Scientist: Which surface of NapD, the Bacillaceae chaperone, does this 87-residue minibinder cover?

The target sequence is MVVSGYYIDTIEGKALSAAIAIGKIKGVDVRHIEENKKIMVIIESDTPGQNDTISDSLKYIDGVLSTSVVYSNYNGK

The starting binder is DVVVELVREFAKSSGMGDDFERVSEVLNRDDPDEEELEEAIKLGIDLLFPVNSYLAKNPSPDYRAIRSELHRIADSLQERYARARAA

Predicted complex (target, then binder):
Amino acid sequence: MVVSGYYIDTIEGKALSAAIAIGKIKGVDVRHIEENKKIMVIIESDTPGQNDTISDSLKYIDGVLSTSVVYSNYNGK
Amino acid sequence: DVVVELVREFAKSSGMGDDFERVSEVLNRDDPDEEELEEAIKLGIDLLFPVNSYLAKNPSPDYRAIRSELHRIADSLQERYARARAA
Repeated sequence: MVVSGYYIDTIEGKALSAAIAIGKIKGVDVRHIEENKKIMVIIESDTPGQNDTISDSLKYIDGVLSTSVVYSNYNGK
Repeated sequence: DVVVELVREFAKSSGMGDDFERVSEVLNRDDPDEEELEEAIKLGIDLLFPVNSYLAKNPSPDYRAIRSELHRIADSLQERYARARAA
């Protein structure tokens, strides 16, 4: 299993709508939503390339300002 | 030993004491199954979120040690997961 954890910062008030959109992505598990502006996710995939594709796509979700890696078992190679 | 107690105290203070005890239980089990290992991996990663949030704002040797230990735990659980799946 390839797994990573990401902190996602959102525009104030858009965390819930972004989390709904993000939770529809295959391989993404929304763990927690904090203070209407932060989302915490775990991403599972079969390959590091798939994991990178999924994590990179989070940046295009409406309301997402930035993403930060918290854990990665493949070191982002 | 000292670092594990730091992780335990951090987990308790963050309201995640039960989560850490579950991770520890799975780590110490002789023959955990894939479902238990997957659960424990995710719980271990859950503990990293507040640690990384704190460290992003404040340098802390203790929190860096906690982060390192949680990474080691998550990596260890994943190695065991790979073995269980291959069996």

Colleague: Its third and fourth helices lie across the target's strands and nearby loops. There the target offers a largely hydrophobic patch, including Val3, Tyr7, Met40, Ile42, Val70 and Tyr71, bordered by the charged Asp29, Arg31 and Glu44. None of these binders has been made or assayed, so all structures and outcomes are predictions.

Scientist: Call the best design so far the reference. What does changing binder asparagine 52 to phenylalanine do?

Colleague: Asn52, on helix 3, rests against target Val70. This candidate ranks far worse. It has no reliable pose, so I can only infer that the ring is too bulky here.

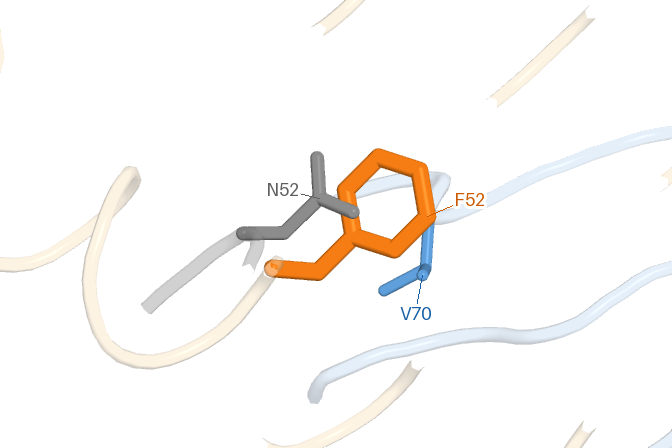
Asparagine 52 to phenylalanine near target Val70, with the old side chain gray, the new one orange and target residues blue. In every panel, a dashed line is a polar contact in that particular model; some don't hold up in repeat predictions, and the text doesn't count them.

Scientist: And glutamine 78 to isoleucine?

Colleague: Gln78, on helix 4, hydrogen-bonds to target Tyr71 and Asn73. The candidate is a far better predicted binder and becomes the reference. Ile78 lies against both residues and reaches target Val3. Covering this greasy patch probably outweighs the lost hydrogen bonds, and also the lost salt bridge from binder Lys42 to target Glu44.

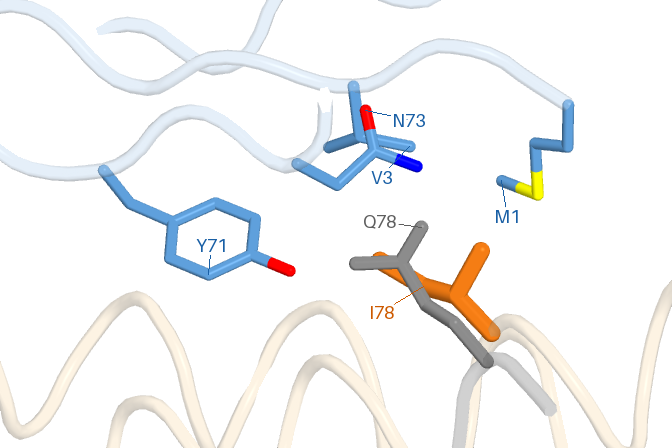
Glutamine 78 to isoleucine, with target Met1, Val3, Tyr71 and Asn73.

Scientist: What about glutamate 38 to arginine?

Colleague: Glu38, on helix 3, sits near target Glu44, another negative charge. This ranks better and is carried forward. Arg38 forms a salt bridge with Glu44, and binder Lys42 regains its own. Turning repulsion into attraction is the likely reason.

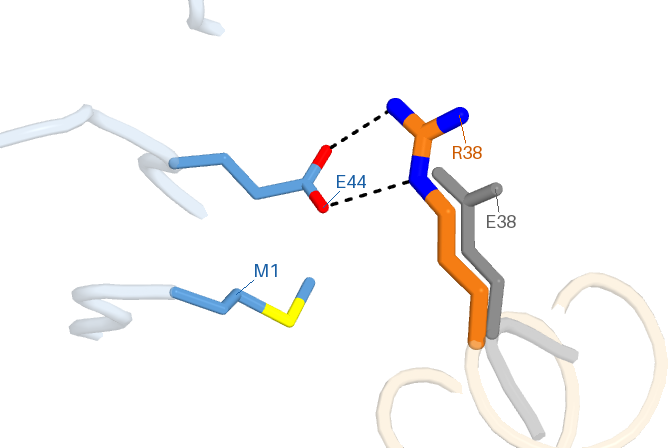
Glutamate 38 to arginine, with target Met1 and Glu44.

Scientist: How does histidine 71 to alanine fare?

Colleague: The binder's His71, on helix 4, leans on the target's Tyr71. The ranking is about the same, so histidine stays. Alanine still touches that tyrosine, suggesting the histidine ring adds little in this reference.

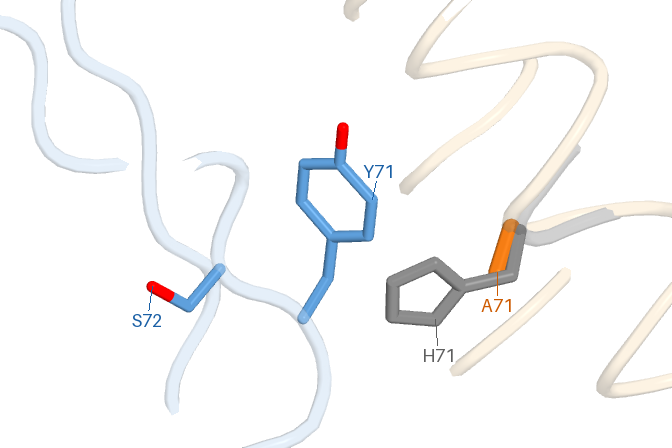
Histidine 71 to alanine, with target Tyr71 and Ser72.

Scientist: And asparagine 52 to leucine?

Colleague: Asn52 now only grazes target Val70. Predicted binding is essentially unchanged, and the reference stands. Leucine settles against Val70, while binder Phe49 loses contact with target Gly5, so the effects may cancel.

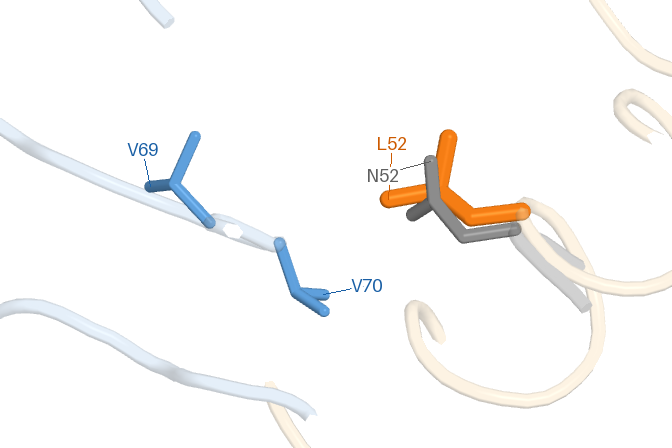
Asparagine 52 to leucine, with target Val69 and Val70.

Scientist: What happens with isoleucine 45 to tyrosine?

Colleague: Ile45, on helix 3, nestles against target Ile42 and Tyr71. The candidate is predicted to bind far worse. No dependable pose emerges, but a large ring plausibly cannot fit the space isoleucine fills.

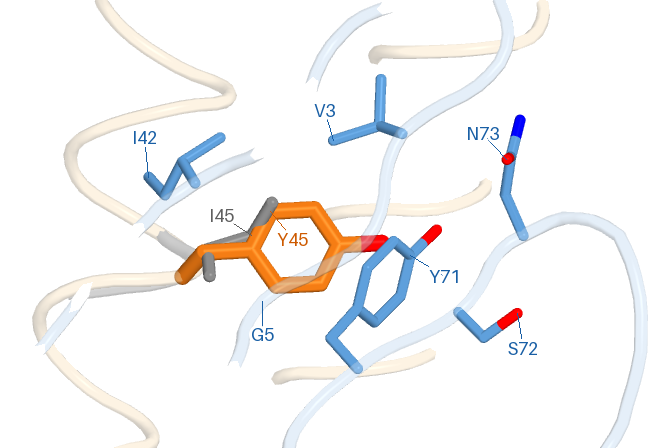
Isoleucine 45 to tyrosine, laid onto the earlier design's pose, with target Val3, Gly5, Ile42 and Tyr71.

Scientist: And phenylalanine 49 to isoleucine?

Colleague: Phe49, on helix 3, spreads over target Gly5, Tyr6, Tyr7, Met40 and Val70. This is a poorer predicted binder. Isoleucine misses Gly5 and Tyr6 while keeping the others. Glycine has no side chain, so it probably leaves a hollow that the longer phenylalanine fills better.

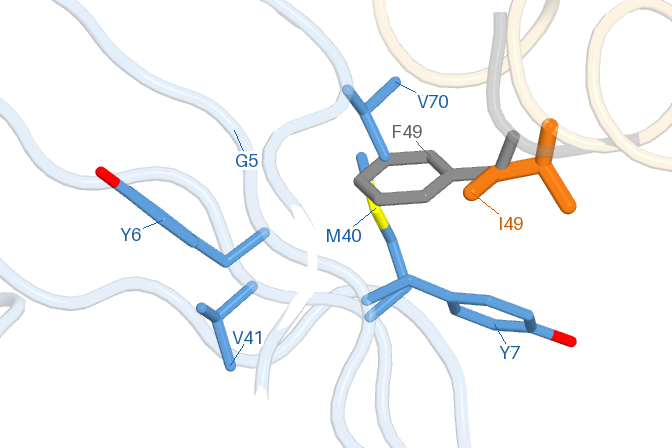
Phenylalanine 49 to isoleucine, with target Gly5, Tyr6, Tyr7, Met40 and Val70.

Scientist: What of isoleucine 45 to phenylalanine?

Colleague: Ile45 still contacts target Ile42 and Tyr71. The substitution ranks far worse. The ring keeps both and adds target Val3 and Gly5, but its neighbours suffer: binder Ile41 leaves target Met1, binder Leu48 leaves target Tyr71, and binder Lys42 loses its bridge to target Glu44. Together with the tyrosine result, this suggests that a ring here wedges the helix out of place.

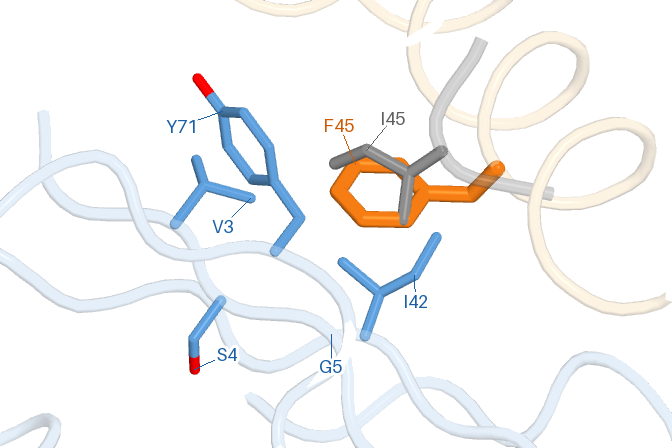
Isoleucine 45 to phenylalanine, with target Val3, Gly5, Ile42 and Tyr71.

Scientist: And isoleucine 78 to arginine?

Colleague: Ile78 covers target Val3, Tyr71 and Asn73. This candidate is predicted to bind worse. Arginine touches Val3 and Tyr71 and hydrogen-bonds to the latter, but loses Asn73. Placing a charge on this mostly nonpolar patch probably costs more than the bond returns.

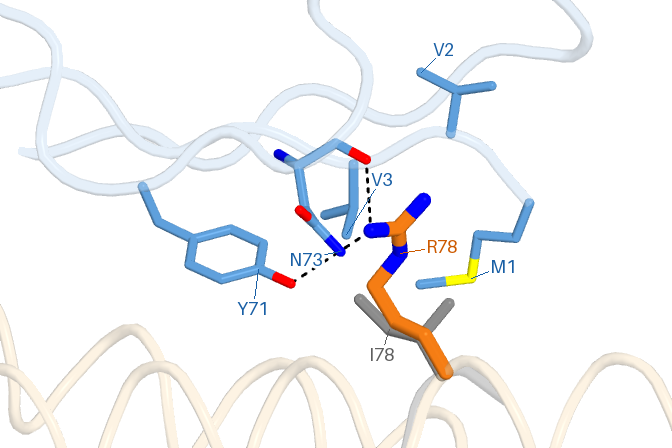
Isoleucine 78 to arginine, with target Met1, Val3, Tyr71 and Asn73.

Scientist: How about isoleucine 41 to leucine?

Colleague: Ile41, on helix 3, touches target Met1. The candidate ranks about level and is not kept. Leucine contacts both Met1 and target Val3, but swapping such similar side chains apparently matters little.

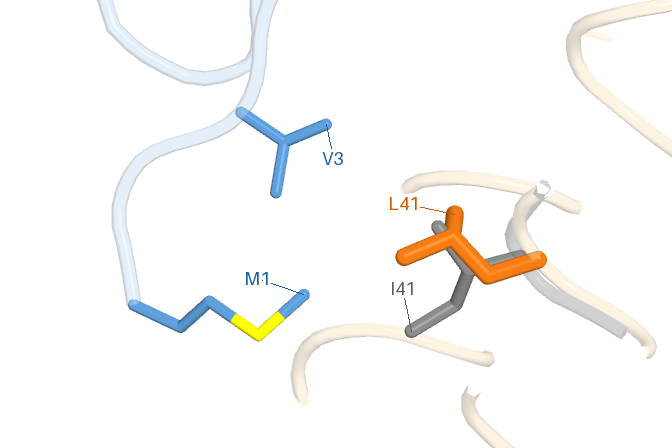
Isoleucine 41 to leucine, with target Met1 and Val3.

Scientist: And alanine 74 to glutamate?

Colleague: Ala74, on helix 4, sits against target Tyr71. This ranks worse. Glutamate keeps the contact, so the likely penalty is a carboxylate partly shielded from water by the aromatic ring.

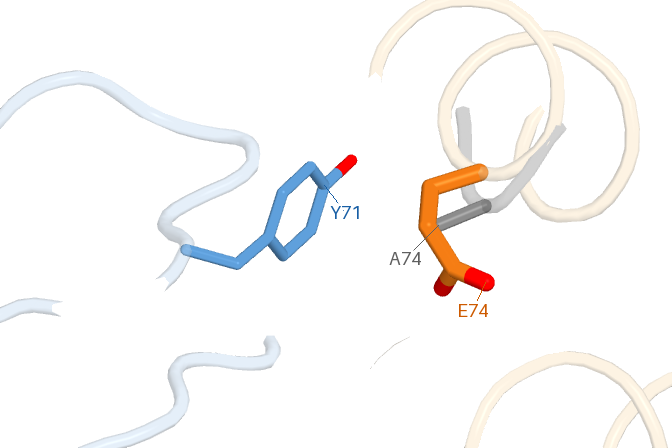
Alanine 74 to glutamate, with target Tyr71.

Scientist: What does isoleucine 78 to glutamate do?

Colleague: Again the isoleucine starts against target Val3, Tyr71 and Asn73. The result is a poorer predicted binder. Glutamate hydrogen-bonds to Tyr71 and Asn73, as the original glutamine does, and gives up Val3. With glutamine, arginine and glutamate all trailing isoleucine, hydrophobic packing seems to matter more here than hydrogen bonding.

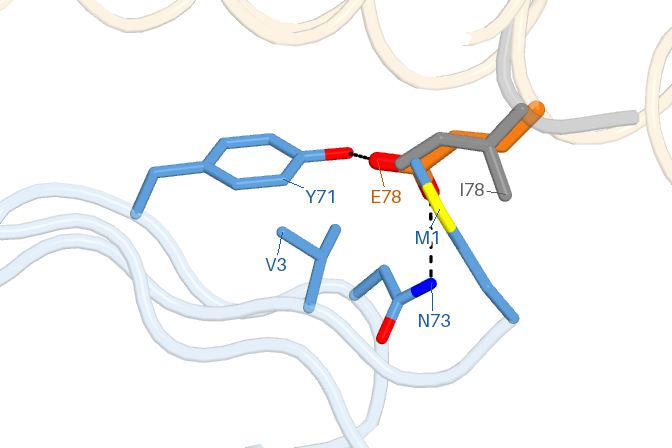
Isoleucine 78 to glutamate, with target Met1, Val3, Tyr71 and Asn73.

Scientist: And tyrosine 81 to arginine?

Colleague: Tyr81, on helix 4, lies against target Met1. The ranking hardly moves, so tyrosine remains. Arginine keeps that contact and forms a salt bridge with target Glu44, while binder Ile41 loses Met1, perhaps offsetting the gain.

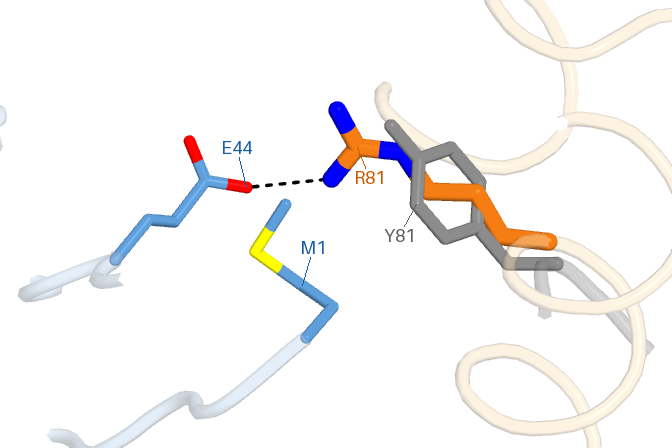
Tyrosine 81 to arginine, with target Met1 and Glu44.

Scientist: What about isoleucine 41 to arginine?

Colleague: Ile41 rests on target Met1 in the reference. This candidate is predicted to bind better and becomes the new reference. Arg41 takes over the salt bridge to target Glu44 from binder Arg38 and Lys42. On helix 4, binder Arg67 gains a hydrogen bond to the backbone of target Val70, and binder His71 bonds to the backbone of target Ser72 and Lys77, although binder Ile78 loses target Asn73. The benefit may come from this wider resettling as well as the new charge pair.

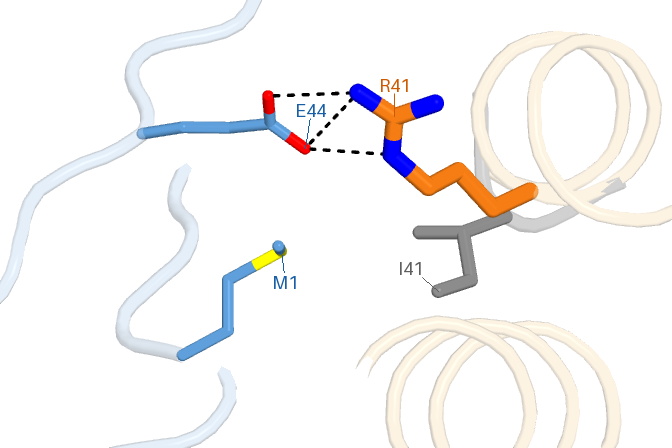
Isoleucine 41 to arginine, with target Met1 and Glu44.

Scientist: And alanine 84 to valine?

Colleague: Ala84, on helix 4, makes no lasting contact with the target. The candidate ranks much the same and is set aside. Valine makes none either, which probably explains the indifference.

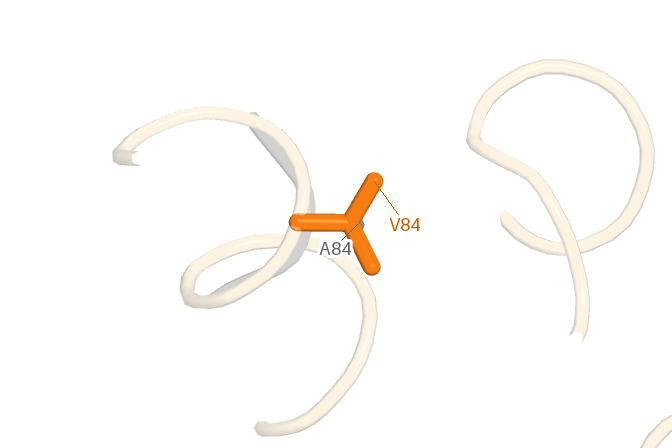
Alanine 84 to valine, with no target residue near enough to draw.

Scientist: How does histidine 71 to serine fare?

Colleague: Binder His71 now touches target Tyr71 and Lys77 and hydrogen-bonds to the target backbone at Ser72 and Lys77. The substitution ranks worse. Serine merely brushes the tyrosine, and binder Arg67 also loses its backbone bonds to target Val70 and Lys77. The neutral alanine result belongs to a reference without the histidine's hydrogen bonds, so there is probably more to lose now.

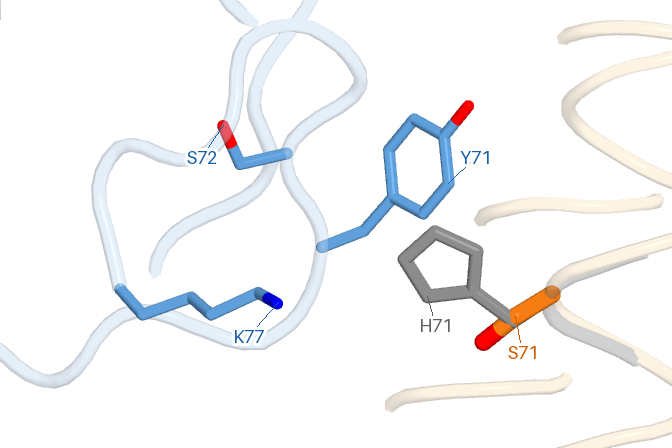
Histidine 71 to serine, with target Tyr71, Ser72 and Lys77.

Scientist: And tyrosine 81 to arginine, on this reference?

Colleague: Tyr81 still lies against target Met1. This time the candidate is a far poorer predicted binder. Arg81 scarcely reaches target Met1 or Glu44. Binder Arg38 regains its bridge to Glu44, but binder Asn52 and Arg67 lose their hydrogen bonds to the backbone of target Val70. With binder Arg41 already serving Glu44, another arginine may crowd positive charges together and shift the binder, which would explain why the same substitution is harmless alongside Ile41.

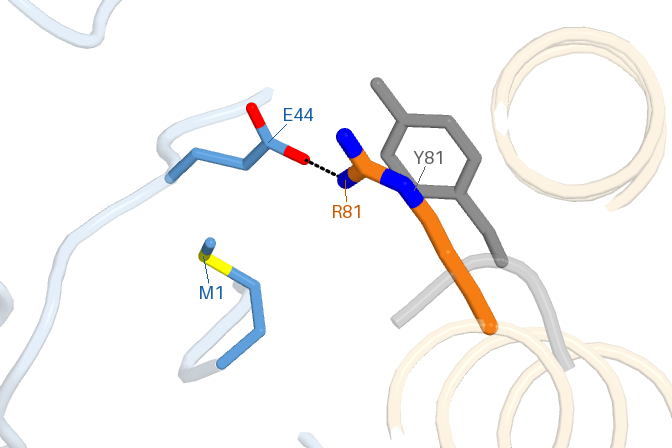
Tyrosine 81 to arginine, with target Met1 and Glu44.

Scientist: Which design is best overall?

Colleague: The one combining glutamine 78 to isoleucine, glutamate 38 to arginine and isoleucine 41 to arginine. It ranks far better than the start, and its interface is confidently predicted.

Its sequence is DVVVELVREFAKSSGMGDDFERVSEVLNRDDPDEEELREARKLGIDLLFPVNSYLAKNPSPDYRAIRSELHRIADSLIERYARARAA

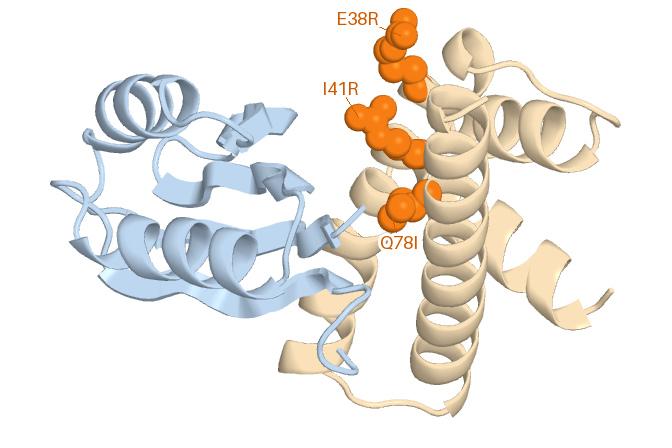
The whole final complex, with the target pale blue, the binder pale orange and the side chains that differ from the start as orange spheres.

Scientist: So what does this target want from a binder?

Colleague: The predictions favor a closely fitted hydrophobic centre. The binder's Ile45 meets target Ile42 and Tyr71, its Phe49 reaches target Gly5 and the surrounding residues, and its Ile78 covers target Met1, Val3 and Tyr71. Binder Leu48 and the small Ala74 also flank that tyrosine, and binder Asp75 hydrogen-bonds to it.

Around the centre, they favor complementary charges: binder Arg41 with target Glu44, binder Lys42 with target Asp29, and binder Asp46 with target Arg31, though no substitution probes the latter two pairs directly. Once Arg41 is present, binder His71 and Arg67 hold the target backbone, and binder Tyr81 is worth keeping against target Met1.

On the binder, they disfavor aromatic rings at 45 and 52, shrinking Phe49 to isoleucine, polar or charged side chains at 78, glutamate at 38 or 74, and a further arginine at 81 beside Arg41. Extra contacts alone do not ensure better predicted binding, and a substitution that is neutral in one design can be costly once its neighbours change.